Side-chain recognition between a nanobody and a bacterial globin

The target is a globin from Antarcticimicrobium: MLTNDLCETLPLVFQNKARIADRFYQAMFRLAPETRAHFGGGFGEQKSVFAMLIVKIAQSAGNPDALEQIARHMVEVHRRHGISAADFRIAGRALREALESSLSEGLTVRQLARWTRVADTLIQRMIALSD

The starting binder is a nanobody (VHH), numbered sequentially along its chain: QVQLVESGGGLVQPGGSLRLSCAASGFFIDLASMYWVRQAPGKGPEWLSHMKYDGSIKKYTDSVKGRFTISRDNAKNTLYLQMNSLKPDDTAVYYCVAKVYFSLGELYWGQGTQVTVSS

The site is largely helical. One stretch of the target, from E45 to K56, surrounds the hydrophobic V49, F50, M52 and L53 with polar residues. Another, from Q69 to H81, sets V77 among histidines and charged side chains. All structures and binding outcomes here are computed, and none has been measured.

The first variant is F102L, in the binder's CDR3, where phenylalanine rests against target V49, F50, L53, M74 and H78. This binder is predicted to bind more avidly than the starting design. Leucine keeps the hydrophobic partners and trades packing against H78 for a backbone hydrogen bond to it. A smaller, flexible side chain may let the loop settle more comfortably. The change is carried forward.

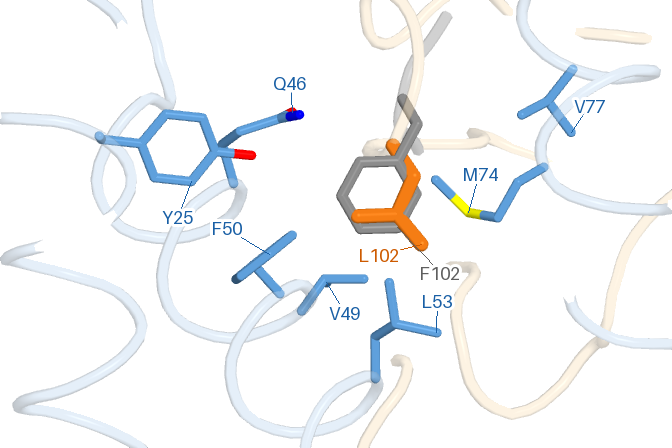
F102L near target V49, F50, L53 and M74, with the old side chain gray, the new one orange and target residues blue. Only one of the repeated predictions is pictured each time, with dashes for its possible hydrogen bonds; the discussion ignores those that don't recur across predictions.

Y108N replaces a binder tyrosine that lies against target R80. Swapping in asparagine is expected to leave an about equally good binder. The amide hydrogen-bonds to R80, so one modest contact seems to stand in for another. The best design so far keeps its tyrosine.

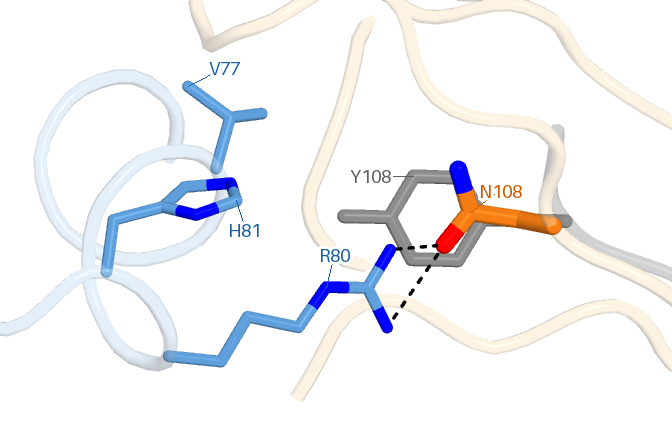
Y108N beside target V77, R80 and H81.

F28R changes a CDR1 ring that sits among target K56, Q69, I70 and H73. With arginine in place, predicted binding falls steeply. No reliable bound arrangement emerges, but losing a flat nonpolar surface and bringing a positive charge near K56 are both plausible costs. Phenylalanine stays.

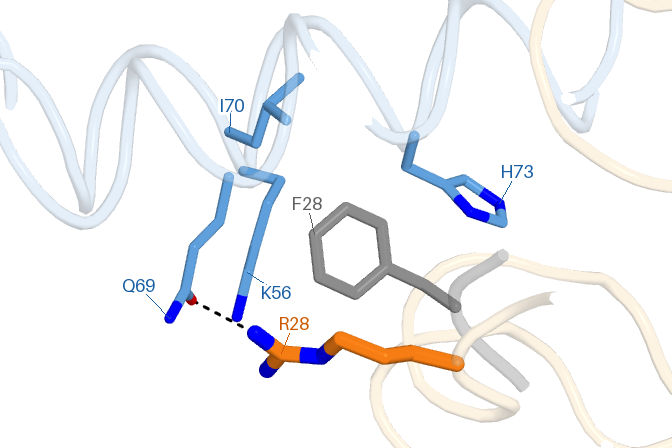
F28R with target K56, Q69, I70 and H73.

G26L+F27L+L31I+S103L alters two binder loops. G26 and F27 only graze the target around H73 and V77, L31 nestles against target V49, M52, L53 and K56, and S103 touches target V77. The combination counts as a heavy predicted loss and is dropped. The complex cannot be modelled with confidence, and no single change can be blamed.

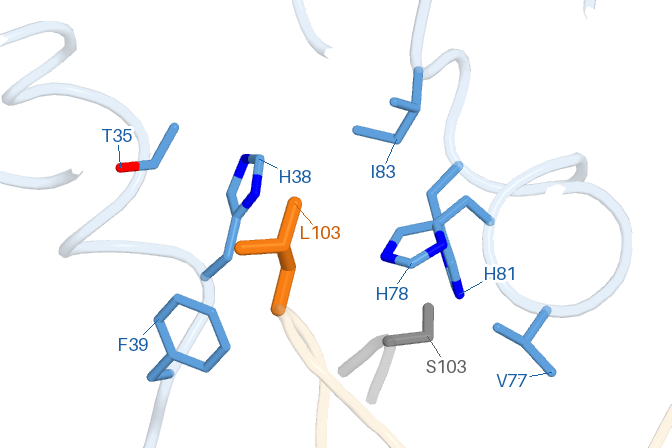
S103L near target H38, V77, H78 and H81, with the variant superimposed on the earlier design's pose.

Y53V shortens a CDR2 tyrosine that spreads over target E45, S48, V49 and M52. The variant should bind less avidly than the best design so far, according to the prediction, and is set aside. Its placement is uncertain, but valine is probably too short to cover the same stretch of helix.

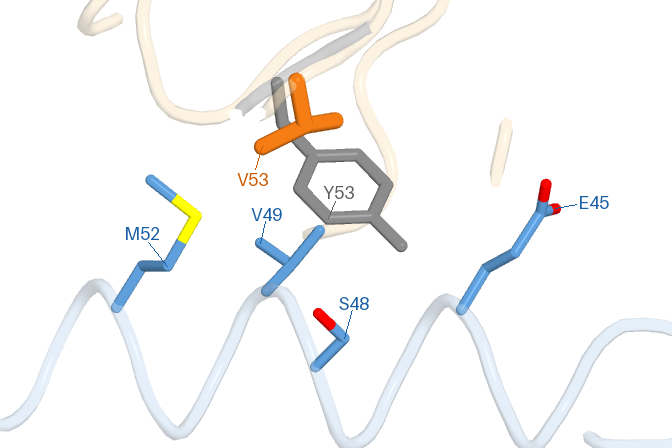
Y53V facing target E45, S48, V49 and M52.

Y101F removes the hydroxyl from a binder tyrosine that hydrogen-bonds to target E45 and leans on E45, Q46 and V49. Swapping in phenylalanine is predicted to give a weaker binder. The ring keeps its packing and the backbone still bonds to Q46, but the bond to E45 is gone, suggesting that the hydroxyl contributes. Tyrosine is retained.

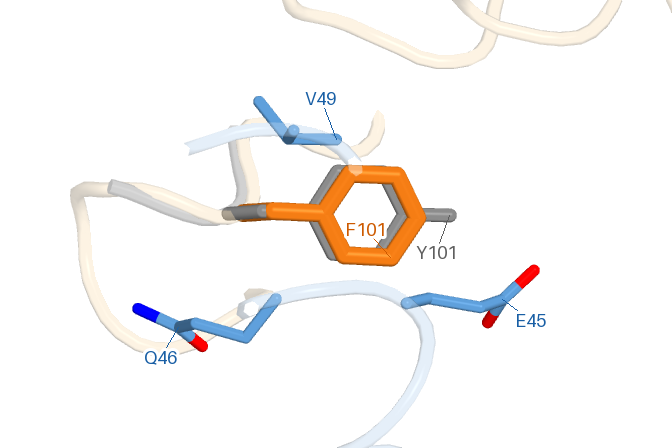
Y101F alongside target E45, Q46 and V49.

V100A trims a binder valine that meets target V77. With alanine in place, computed binding falls. Alanine still reaches V77, but the binder's V2 loses its own contact there. Thinner hydrophobic cover over V77 is the likely cost, and valine stays.

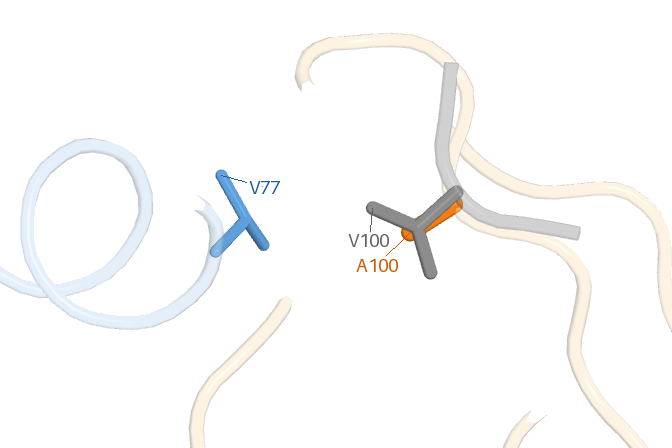
V100A opposite target V77.

L31F enlarges the CDR1 leucine lodged against target V49, M52, L53 and K56. It rates as a large loss for predicted binding and is discarded. No dependable model of the complex results. Because both side chains are hydrophobic, shape is the probable cause: a rigid ring may not fit where leucine does.

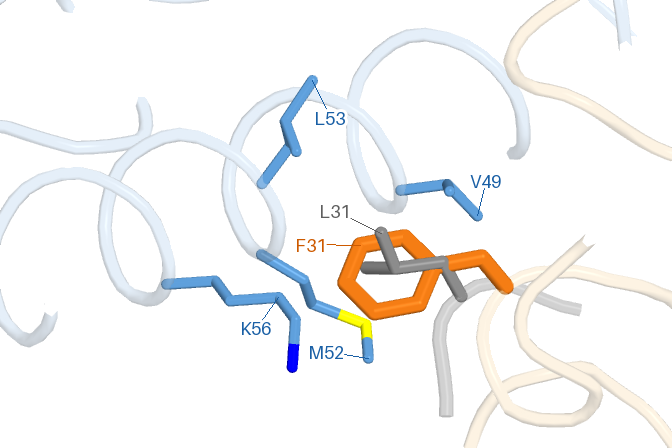
L31F among target V49, M52, L53 and K56.

L104Y replaces a CDR3 leucine that touches target H38 and H81. This binder is expected to bind more avidly than the best design so far. Tyrosine keeps both partners and extends to target F39 and H78, while the binder's S103 and E106 gain hydrogen bonds to H81. A broad ring appears to suit this cluster of aromatic side chains. The change joins F102L.

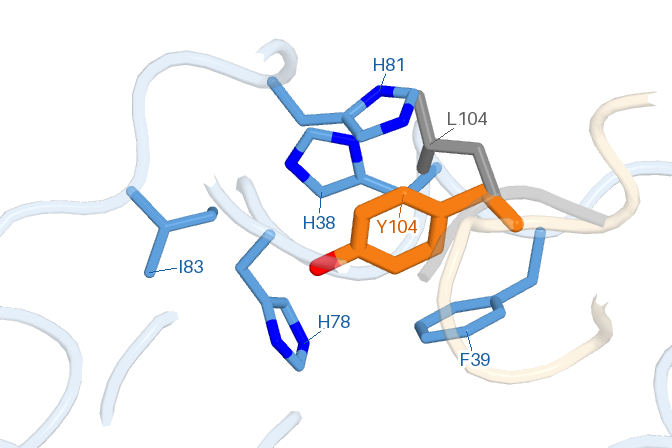
L104Y with target H38, F39, H78, H81 and I83.

S33D+V100I+E106D+Y108I is built on that design, in which binder S33 and Y108 have no steady partner, V100 meets target V77, and E106 hydrogen-bonds to target H81. Swapping in the set yields a stronger predicted binder. D106 keeps the bond to H81 and adds a salt bridge to target R80, I100 stays on V77, and I108 just brushes R80. D33 lands near the like charge of target E45, which would ordinarily be unfavorable. The salt bridge and bulkier cover over V77 could explain the gain, but neither is isolated. All four changes are carried forward.

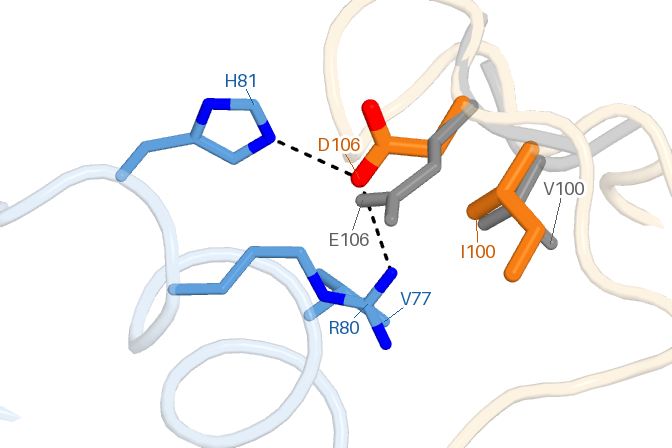
E106D and V100I near target V77, R80 and H81.

In F27W+L31N+D54T+D106F, the binder's F27 lies at the fringe of target H73 and V77, and D54 has no lasting contact. L31 sits on the target patch around V49 and L53, and D106 engages target R80 and H81. With these changes in place, predicted binding drops sharply. No trustworthy pose is found. Putting a polar amide on a hydrophobic patch and removing a salt bridge are both suspects, though their effects cannot be separated. None of the changes is kept.

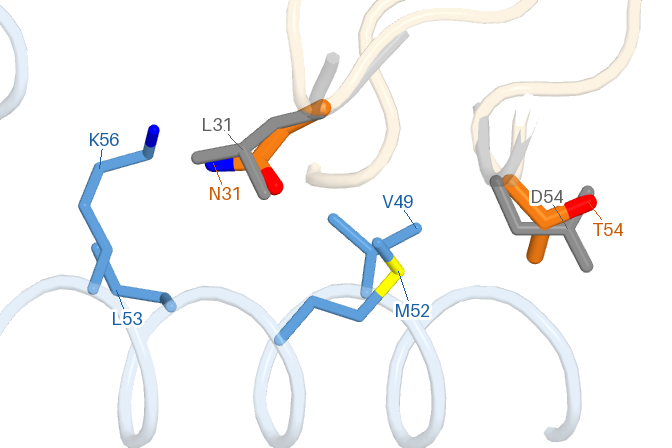
L31N and D54T, with target V49, M52, L53 and K56 drawn and the variant superimposed on the earlier design's pose.

F28G removes the binder ring that lies against target K56, Q69, I70 and H73. This too is a severe predicted loss, with no convincing docked structure. Glycine adds no charge, so repulsion cannot explain both this result and that of F28R. The common factor is the missing ring, which is therefore retained.

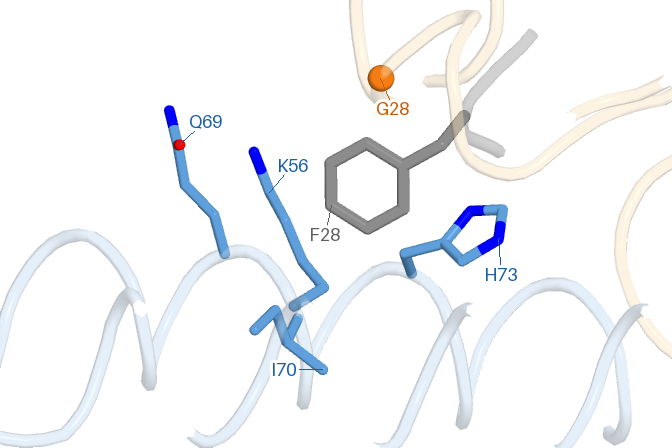
F28G with target K56, Q69, I70 and H73.

D106M alters only the binder aspartate that pairs with target R80 and hydrogen-bonds to H81. The variant is predicted to bind far less avidly than the best design so far. Methionine lies against R80 but makes neither polar interaction. Nonpolar contact seems a poor substitute for complementary charge here, and aspartate stays.

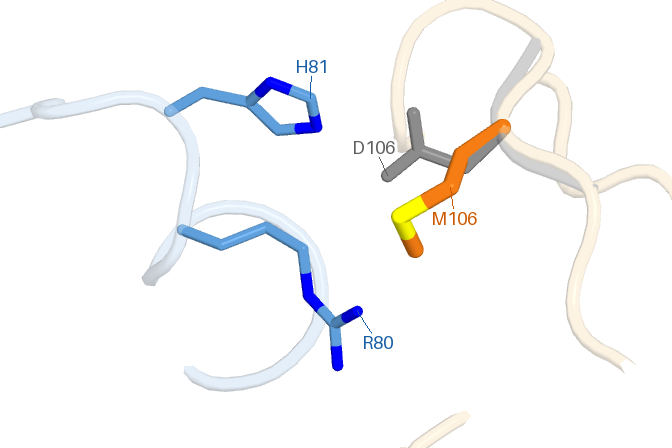
D106M beside target R80 and H81.

Y101E returns to the binder tyrosine that contacts target V49 and hydrogen-bonds to E45 and, through its backbone, to Q46. Swapping in glutamate is expected to leave a much weaker binder. It still touches E45 and V49 but loses both bonds. The penalty is larger than for phenylalanine, probably because the ring is also gone and a negative charge now faces E45. The change is not adopted.

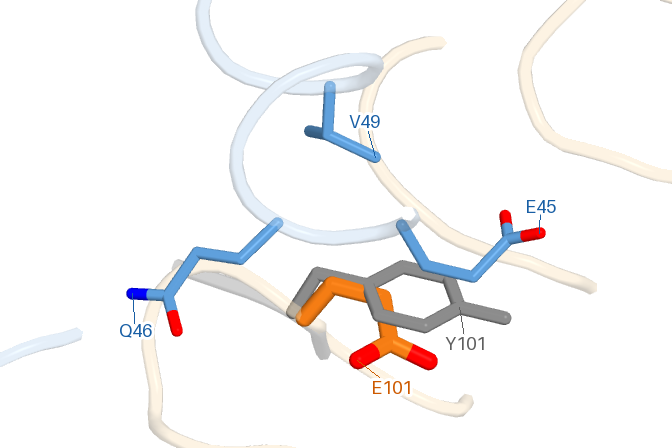
Y101E alongside target E45, Q46 and V49.

S103P replaces a binder serine that touches target V77 and hydrogen-bonds to its backbone and to H81. With proline in place, predicted binding rises. Those bonds disappear, as does the one from binder D106 to H81. Proline instead fits against target V77, H78, H81 and I83, and its backbone bonds to target Q46. Compact packing and a stiffer loop may outweigh the lost bonds. Leucine here was tried only among other changes, so it offers no clean comparison. Proline is kept.

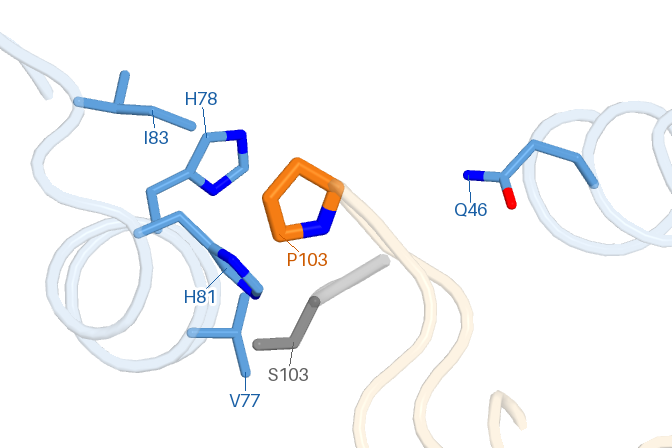
S103P near target Q46, V77, H78, H81 and I83, with the old binder superimposed on the new pose.

The best design overall carries S33D+V100I+F102L+S103P+L104Y+E106D+Y108I. Its interface is modelled with confidence, and it is predicted to bind far better than the starting design.

Its sequence is: QVQLVESGGGLVQPGGSLRLSCAASGFFIDLADMYWVRQAPGKGPEWLSHMKYDGSIKKYTDSVKGRFTISRDNAKNTLYLQMNSLKPDDTAVYYCVAKIYLPYGDLIWGQGTQVTVSS

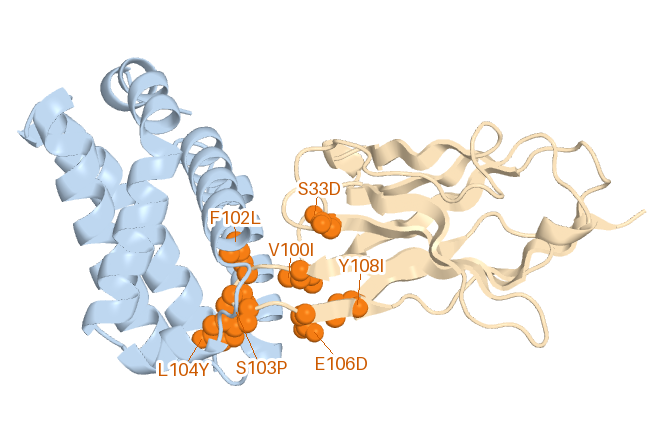
The whole final complex, with the target pale blue, the binder pale orange and side chains that differ from the start as orange spheres.

For this target, the predictions favor hydrophobic side chains of well-matched size, flanked by complementary polar groups. In the binder's CDR1, they favor an aromatic ring at 28 against target I70 and H73, and leucine at 31 on the V49, M52 and L53 patch. In CDR2, tyrosine at 53 covers target S48, V49 and M52. Binder D30 and K52 form salt bridges with target K56 and E45, although neither was varied.

In CDR3, the preference is for a branched aliphatic residue at 100 over target V77, tyrosine at 101 beside E45, and leucine at 102 against V49, F50 and L53. Tyrosine outperforms both alternatives at 101, though its hydrogen bond to E45 is not evident in the final model. Proline at 103 and tyrosine at 104 suit the target surface around H81 and I83, and an acidic residue at 106 answers R80. Position 108 appears more tolerant.

The predictions argue against removing the ring at binder position 28, placing phenylalanine at 31, shrinking 53 or 100, dropping the hydroxyl or introducing an acid at 101, and exchanging the charge at 106 for a hydrophobic side chain.